Side-chain preferences of an antibody Fv at an ArsR-type helix-turn-helix protein

A methionine on one helix of the target meets three side chains from a single antibody loop. It belongs to an HTH arsR-type domain-containing protein from Bacteroidota, and the binder is an Fv with a heavy chain (HC) and a light chain (LC). All structures here are models, so every effect on binding is a prediction, not a measurement.

Target sequence: MKKKNTDIFGALADPNRRKILMLLSAGILSVSALAEQFEVSRPAISKHIKVLEENNLVTVTDQGRERLCELQQQGFLELYDWIKFYDAFWNEKFNNLENYLNKDL

Starting Fv: VH: QVQLVQSGAEVKKPGSSVKVSCKASGDTFLNLIVSWVRQAPGQGLEWMGGIIVFYDFANYAPKFQDTVTITADKSTNTVYMEMRSLRSEDTAVYYCASFPAGPRASQALDPWGQGTLVTVSS VL: QSALTQPASVSGSPGQSITISCTGTSSNVGFGNSVSWYQQHPGKAPKLMIFDVSKRPSGVSNRFSGSKSGNTASLTISGLQVEDEADYYCSSHDSNTLYLVFGGGTKLTVL

Folding the sequences together gives this model.
């Protein structure tokens, strides 16, 4: 079942969750390593990671005693599809002409 | 393909600072993660820190946390590494090297800059 | 002290195969971690030879191969040539930290 778009935007609205995504853009990190980058509790970071995982923005894998987080593509594709739907509204010939005529040097 | 070109060699006195530049060619600068790696004469490679250019987010190895600042200038496609309170043991070749941001990115440094020799002596 | 352990030196004759080891921990060489190998000739910048444990960048000879078993990564050079004489470094991104780490380096001598 496809998640509602507000769930994806809710997941991205929190600055801590956006920072988690930023840190994971450099590679895989354990939950412990992620938590050390924040001034909130370890349980709070785990809750943020769970929200991201439920929205298919990260994957969490158990490796021994460590929980490893990495970016997951599917949630970002859903966001991209949403943006692409609205972006198409402004790809009209008249919109391009209007932008050209209103452009000052 | 990205190329990294660094500023020229520098001779510094103890207690001073140095700022080394690393200019990226091409149009992928915002997608880069740039690392700084130093190599003292006859020694191995030592990672100093790196920057996620898109976010302007830098992190450092603990040894360098208090003395190194890494910044990016998106308008000139240039990353800087500034080291303060220089000591003679900071004499080394300083390299910048990069990889693209991404999930499970190789985190492998390619390309490398040509290196910048910084000599710290009285 | 290096987080990744390499032998200080290895040697071989032209045409032989040699292997350089890189031993770390489960958080830096273990499951899910990317291990890279660099070749460095004197006075030159390092060159990426192997990434993601076993992959070769375009332009790197298939004589260079990489593998991993447990917490040990290995670089194997087959058909050893005189120009392979260089220093070799492994590196990884530790999943328990934000740091990239290098091995201490291995000097390869071709006799």
């Amino acid at each position: 079942m496809k998640k509602k778009n507000t769930d994806i935007f809710g997941a991205l609205a929190d600055p801590n969750r956006r920072k988690i995504l930023m840190l994971l853009s450099a590679g895989i990190l354990s939950v412990s390593a992620l938590a050390e980058q924040f001034e909130v509790s370890r349980p709070a970071i785990s809750k943020h990671i769970k929200v991201l995982e439920e929205n298919n923005l990260v994957t969490v894998t158990d490796q021994g005693r460590e929980r490893l987080c990495e970016l997951q593509q599917q949630g970002f594709l859903e966001l991209y599809d949403w943006i692409k739907f609205y972006d198409a509204f402004w790809n009209e010939k008249f919109n391009n002409l209007e932008n050209y005529l209103n452009k000052d040097l | 393909q990205v190329q990294l070109v660094q500023s020229g060699a520098e001779v510094k006195k103890p207690g001073s600072s140095v700022k080394v530049s690393c200019k990226a060619s091409g149009d992928t600068f915002l997608n880069l993660i740039v690392s700084w790696v130093r190599q003292a004469p006859g020694q191995g490679l030592e990672w100093m820190g790196g920057i996620i250019v898109f976010y302007d987010f830098a992190n450092y190895a603990p040894k360098f946390q208090d003395t190194v600042t890494i910044t990016a200038d998106k308008s000139t496609n240039t990353v800087y590494m500034e080291m303060r309170s220089l000591r003679s043991e900071d004499t080394a070749v300083y390299y910048c090297a990069s990889f693209p941001a991404g999930p499970r990115a190789s985190q492998a440094l390619d390309p490398w800059g040509q290196g910048t020799l910084v000599t710290v002596s009285s | 002290q290096s987080a990744l352990t390499q032998p200080a030196s290895v040697s071989g004759s032209p045409g032989q195969s040699i292997t350089i080891s890189c031993t770390g921990t489960s958080s830096n060489v273990g499951f899910g971690n990317s291990v890279s190998w660099y070749q460095q000739h004197p006075g030159k910048a390092p060159k990426l030879m192997i990434f993601d444990v076993s992959k070769r960048p375009s332009g790197v000879s298939n004589r260079f191969s990489g593998s991993k078993s447990g917490n040990t990564a290995s670089l194997t050079i087959s058909g050893l040539q005189v120009e392979d004489e260089a220093d070799y470094y492994c590196s990884s991104h530790d999943s328990n930290t934000l740091y990239l780490v290098f091995g201490g380096g291995t000097k390869l001598t071709v006799l």

Numbering runs sequentially along each chain, and residues without an HC or LC label are the target's. Initially, CDR-H2 covers that methionine, Met22, and its neighbor Leu23. CDR-H3 hydrogen-bonds to Ser25 and forms a salt bridge with Glu70, while CDR-L3 hydrogen-bonds to Ser30. Each mutant is built on and compared with the current lead, and its mutations are kept only if it ranks better.

1. HC Y55K replaces a CDR-H2 tyrosine lying against Met22, and HC F99V a CDR-H3 ring that grazes Ala26. The mutant ranks far worse. The model finds no reliable binding mode, so new contacts cannot be assigned. Removing two rings while placing a positive charge near Lys19 may be responsible.

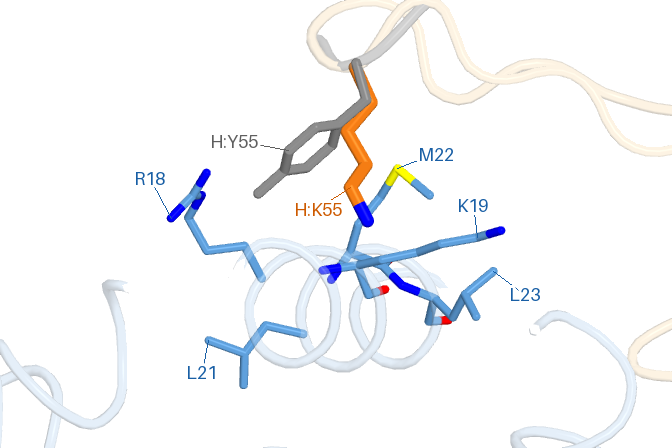
HC Y55K, overlaid on the earlier pose near Lys19, Met22 and Leu23, with the old side chain gray, the new one orange and target residues blue. Only one of the repeated predictions is pictured each time, with dashes for its possible hydrogen bonds; the text counts only contacts that most of the models share.

2. HC Q107E alters a glutamine at the edge of Ala26 and Gly27, and LC S95F a serine whose backbone hydrogen-bonds to Ser30. Predicted affinity is essentially unchanged, and the starting design remains the lead. LC Phe95 keeps those bonds and adds contact with Ile28 and Leu68, while HC Glu107 only brushes Ala26. The mutations may offset each other, or both may matter little.

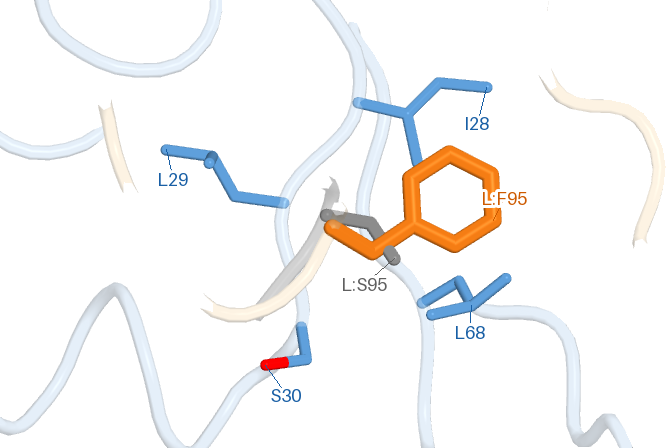
LC S95F beside Ile28, Leu29, Ser30 and Leu68.

3. HC F57P removes a ring covering Met22 and Leu23, and HC G102I replaces the glycine whose backbone bonds to Ser25. Predicted affinity is much lower. No dependable pose emerges. Lost hydrophobic cover could contribute, as could a branched side chain restricting the CDR-H3 backbone.

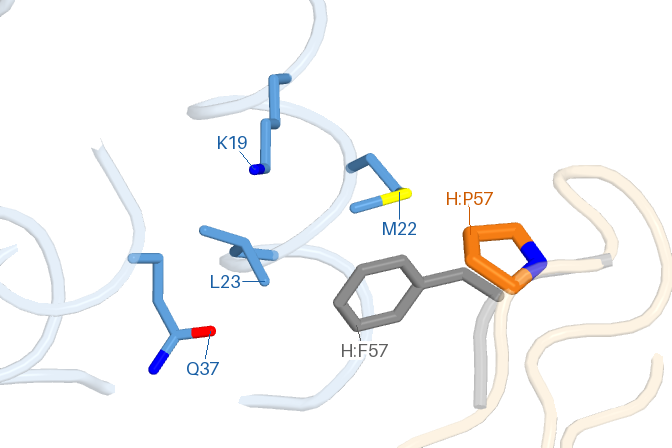
HC F57P with Lys19, Met22, Leu23 and Gln37.

4. HC Y55G deletes the tyrosine side chain resting on Met22, and HC P103I replaces a proline that just reaches Leu71. The pair is predicted to boost binding and becomes the current lead. HC Ile103 spreads over Leu71, Gln73 and Phe76, while HC Gly55 retains little contact. HC Phe57 gains Lys19 and HC Ala105 gains Ala26, although HC Arg104 loses its packing against Glu70. Covering the Leu71–Phe76 patch is a plausible benefit, but the glycine may also let CDR-H2 settle.

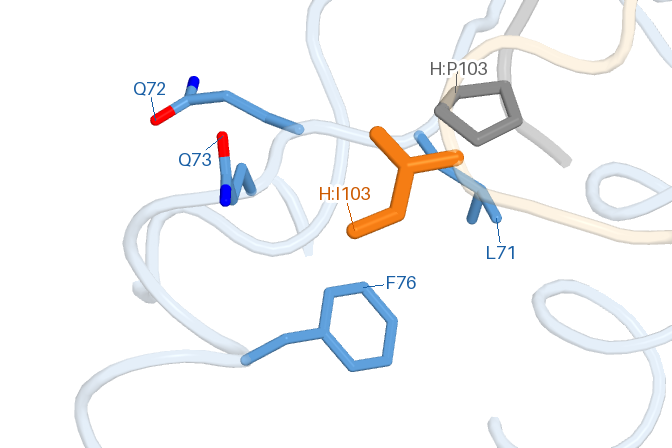
HC P103I facing Leu71, Gln72, Gln73 and Phe76.

5. HC Q107R changes a glutamine that now hydrogen-bonds to the Ala26 backbone, and LC S26D a serine marginally touching Gln63. Predicted affinity decreases. HC Arg107 bonds to the backbone of Ala26, Gly27 and Ile28 and lies against the first two, while LC Asp26 makes no lasting contact. These contacts do not explain the decline, though the cost of desolvating new charges might.

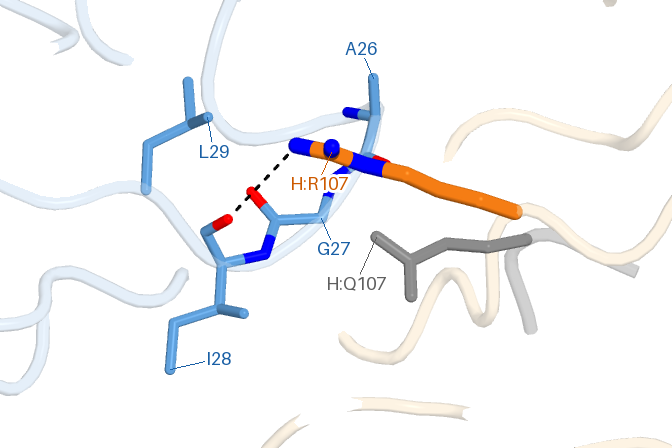
HC Q107R along Ala26, Gly27, Ile28 and Leu29.

6. HC I33V, in CDR-H1, and HC A105P both alter residues in contact with Ala26. Predicted affinity increases, and both mutations enter the lead. HC Val33 still meets Ala26, HC Pro105 covers Ala26 and Gly27, and HC Ile52 gains Leu23 and Ala26. The shorter valine may allow a closer approach, and proline may stiffen CDR-H3 against these small residues.

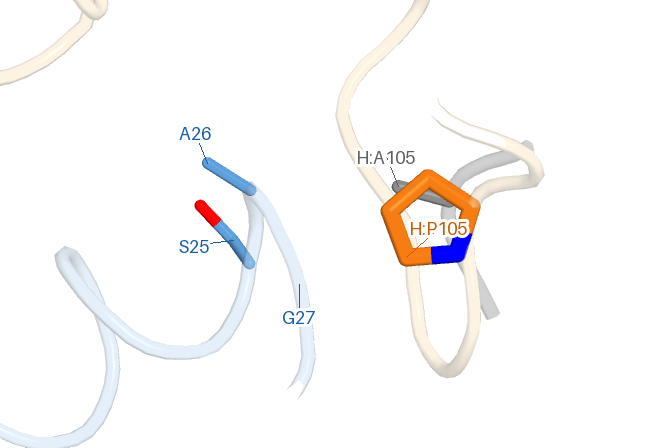
HC A105P next to Ser25, Ala26 and Gly27.

7. HC F99H replaces a ring now seated against Ala26, and HC Q107S shortens the side chain bonded to that residue's backbone. The combination is computed to be strongly unfavorable. HC His99 only skims Ala26 and HC Ser107 loses steady contact, although LC His93 picks up Gly27. Weakening both the nonpolar and the polar hold on Ala26 probably accounts for the loss.

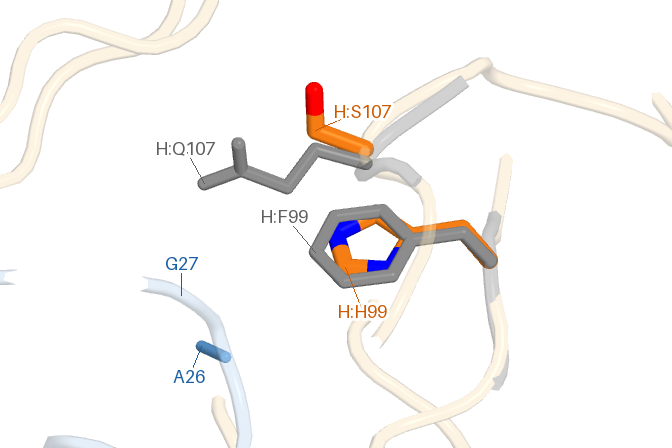
HC F99H and HC Q107S around Ala26 and Gly27.

8. HC F57R replaces the ring spanning Lys19, Met22 and Leu23, and LC N96L an asparagine hydrogen-bonded to Ser30. This mutant ranks worse. HC Arg57 keeps only its Met22 packing and brings a positive charge close to Lys19. LC Leu96 rests against Glu66 but cannot make the side-chain hydrogen bond. Either repulsion or the lost interactions could be the cause.

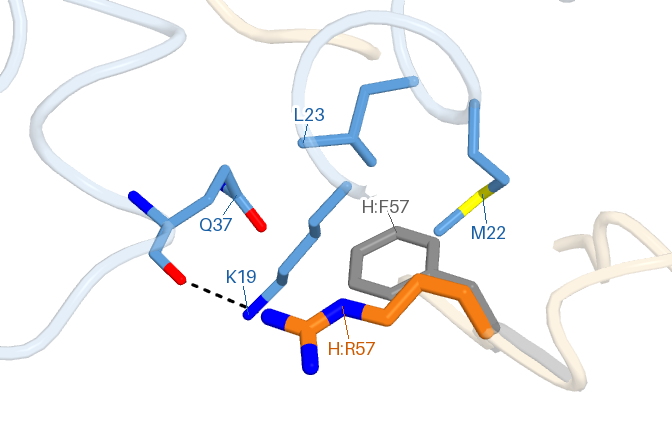
HC F57R near Lys19, Met22, Leu23 and Gln37.

9. HC I103F enlarges the residue on Leu71 and Phe76, and LC S95F revisits the serine backbone-bonded to Ser30. Predicted affinity is higher, making this the current lead. HC Phe103 contacts Leu71, Gln73 and Phe76, and LC Phe95 contacts Ile28, Glu66 and Leu68 with its backbone bonds intact. Both rings plausibly bury more nonpolar surface. LC S95F brought no net gain in mutant 2, but its partner and background differed, so credit cannot be divided.

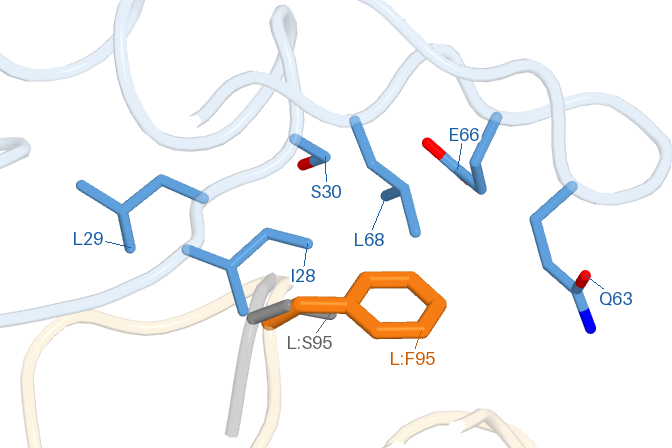
LC S95F among Ile28, Ser30, Glu66 and Leu68.

10. HC V33M lengthens a side chain touching Ala26, and LC F95M replaces the ring on Ile28, Glu66 and Leu68. Together they are predicted to diminish binding. HC Met33 gains no new partner, and LC Met95 loses Glu66 while keeping its other contacts. Flexible methionines may fit these surfaces less well than a compact valine and a flat ring.

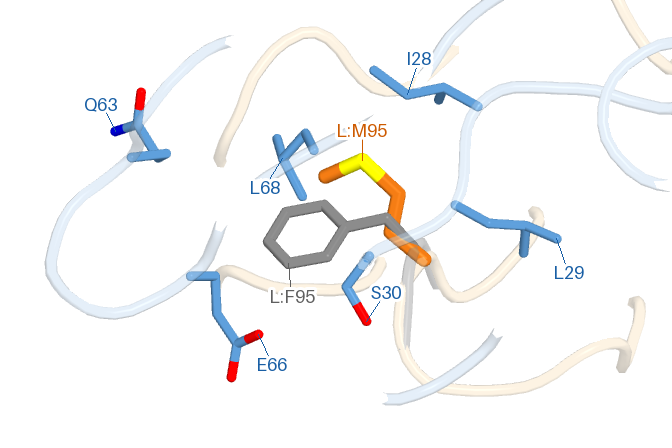
LC F95M with Ile28, Ser30, Glu66 and Leu68.

11. HC G55N adds a side chain where glycine scarcely meets Met22, and HC F103Y adds a hydroxyl to the ring on Leu71, Gln73 and Phe76. Predicted affinity decreases sharply. HC Asn55 contacts Met22, HC Tyr103 adds Gln72, HC Arg104 regains packing with Glu70, and LC His93 bonds to the Ile28 backbone. Only the contact of HC Ile52 with Leu23 is lost, which hardly explains so large a drop. Burying polar groups against hydrophobic residues may be costly.

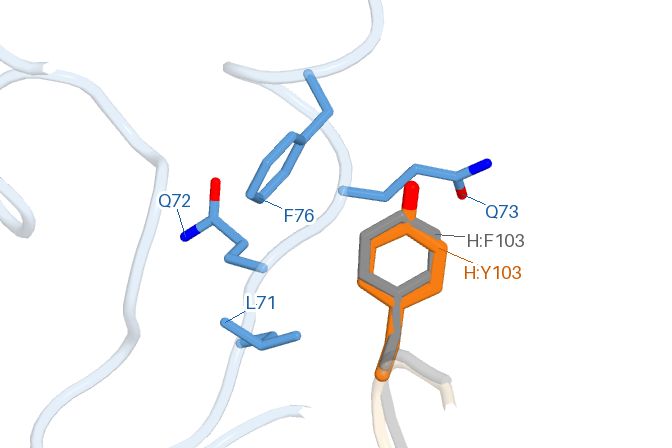
HC F103Y against Leu71, Gln72, Gln73 and Phe76.

12. HC F99N removes the ring against Ala26, and HC F103Y again modifies the one on Leu71, Gln73 and Phe76. The result is computed to be unfavorable. HC Asn99 has no stable target contact, and HC Tyr103 touches Leu71 and Gln72 but leaves Gln73 and Phe76. Nonpolar contact thus shrinks at two places, a likely reason for the decline.

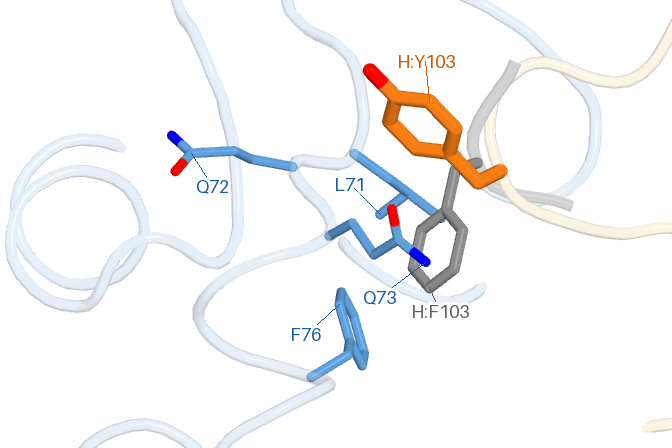
HC F103Y and the Leu71, Gln72, Gln73 and Phe76 patch.

13. HC F57V shrinks the residue covering Lys19, Met22 and Leu23, and HC F103Y alters the ring on the Leu71–Phe76 patch. Predicted affinity is lower. HC Val57 reaches only Met22, which HC Phe54 now also contacts, while HC Tyr103 keeps the patch and adds Gln72. Valine seems too short to span the helix. The hydroxyl is also suspect, since all three mutants carrying it rank worse, though it never appears alone.

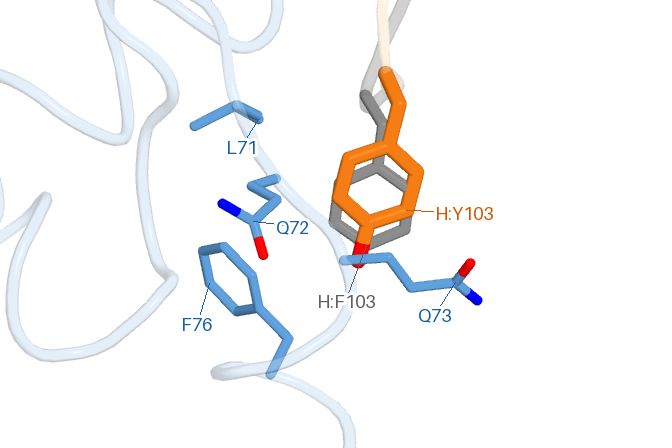
HC F103Y shown with Leu71, Gln72, Gln73 and Phe76.

14. HC F57P replaces the same ring on Lys19, Met22 and Leu23, and LC L98T a leucine against Leu29 and Gln37. The mutant ranks worse. HC Pro57 retains Met22 and Leu23 but loses Lys19, HC Phe54 gains Met22, and LC Thr98 keeps both partners. Smaller side chains probably cover these surfaces less fully. A pose survives here, so this proline need not by itself explain mutant 3.

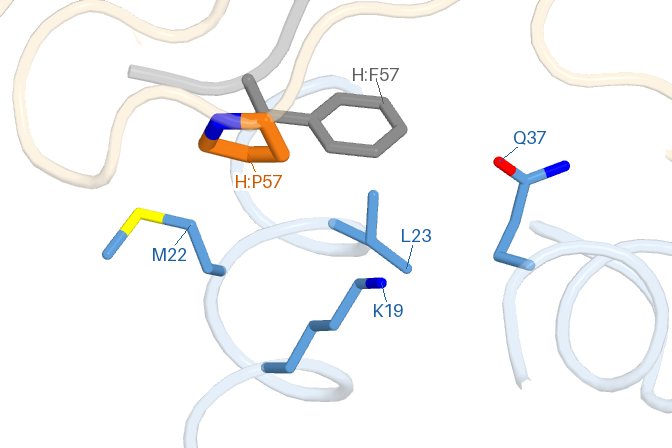
HC F57P beside Lys19, Met22, Leu23 and Gln37.

15. HC F54V trims a ring at the fringe of Met22, and HC G102L replaces the glycine backbone-bonded to Ser25. These mutations are predicted to diminish binding. HC Val54 drops out of steady contact, whereas HC Leu102 keeps its bond and reaches the target's Tyr100, and HC Arg104 lies against Glu70. The contacts offer little explanation, but this result and mutant 3 both fit a preference for glycine's backbone freedom.

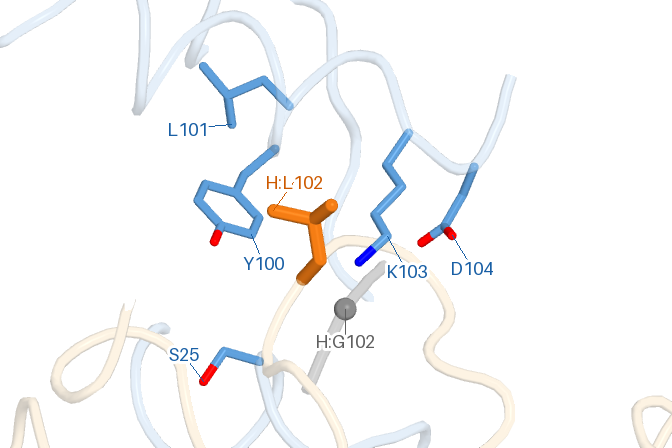
HC G102L with the target's Ser25, Tyr100, Leu101, Lys103 and Asp104.

16. LC F95L replaces the ring on Ile28, Glu66 and Leu68, and LC L98P the leucine on Leu29 and Gln37. Predicted affinity decreases. LC Leu95, like methionine before it, loses Glu66 while keeping Ile28, Leu68 and the Ser30 bonds. LC Pro98 only grazes its partners. Thinner packing along CDR-L3 is the likely cause.

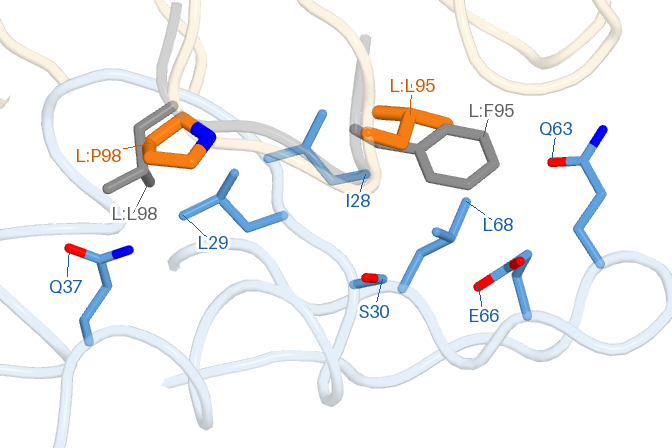
LC F95L and LC L98P near Ile28, Leu29, Ser30, Gln37, Glu66 and Leu68.

17. HC P105A reverts the proline covering Ala26 and Gly27, and LC L98A truncates the leucine on Leu29 and Gln37. Predicted affinity is lower than the lead's. HC Ala105 loses Gly27, and LC Ala98 keeps only a faint contact with Leu29. HC Phe57 extends to Gln37 and LC Phe95 to Leu29, apparently without making up for the lost packing.

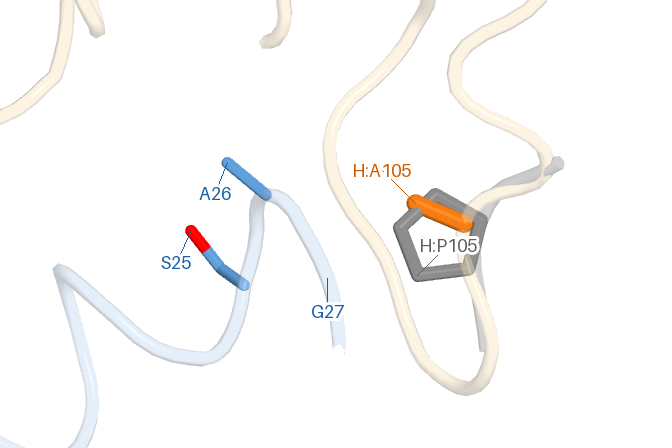
HC P105A by Ser25, Ala26 and Gly27.

The best design overall is mutant 9, which carries HC I33V, Y55G, P103F and A105P together with LC S95F. It ranks far better than the starting Fv, and its interface is modeled with confidence.

Final Fv: VH: QVQLVQSGAEVKKPGSSVKVSCKASGDTFLNLVVSWVRQAPGQGLEWMGGIIVFGDFANYAPKFQDTVTITADKSTNTVYMEMRSLRSEDTAVYYCASFPAGFRPSQALDPWGQGTLVTVSS VL: QSALTQPASVSGSPGQSITISCTGTSSNVGFGNSVSWYQQHPGKAPKLMIFDVSKRPSGVSNRFSGSKSGNTASLTISGLQVEDEADYYCSSHDFNTLYLVFGGGTKLTVL

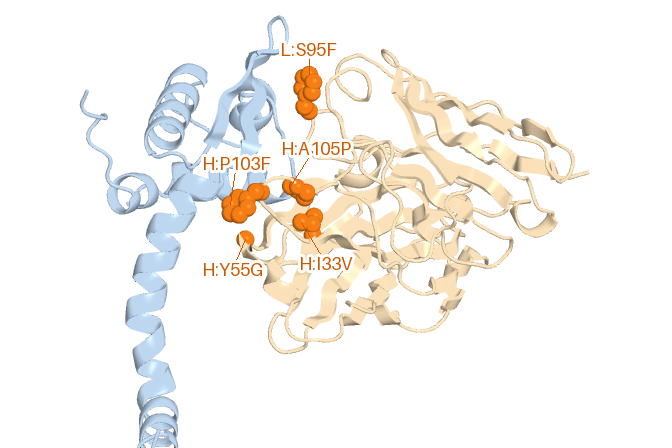
The final complex, with the target pale blue, the binder pale orange and side chains that differ from the start as orange spheres.

The predictions favor nonpolar cover of several patches, anchored by hydrogen bonds, although paired mutations leave each individual preference an inference. Phenylalanine is favored at HC 57 over Lys19, Met22 and Leu23, at HC 103 over Leu71, Gln73 and Phe76, and at LC 95 over Ile28, Glu66 and Leu68. The small Ala26 and Gly27 suit a close nonpolar surround of HC Val33, Ile52, Phe99 and Pro105, while Leu29 and Gln37 suit a full-length leucine at LC 98. The best model also keeps glycine at HC 55, backbone bonds from HC Gly102 to Ser25 and LC Phe95 to Ser30, hydrogen bonds from HC Gln107 to Ala26 and LC Asn96 to Ser30, and the salt bridge between HC Arg104 and Glu70.

The predictions disfavor positive charge near Lys19, polar substitutions at HC 99 and 103, bulk at HC 102, and smaller side chains at HC 57 and LC 98. Extra contacts alone do not ensure higher predicted affinity, particularly when they bring polar or charged groups into the interface.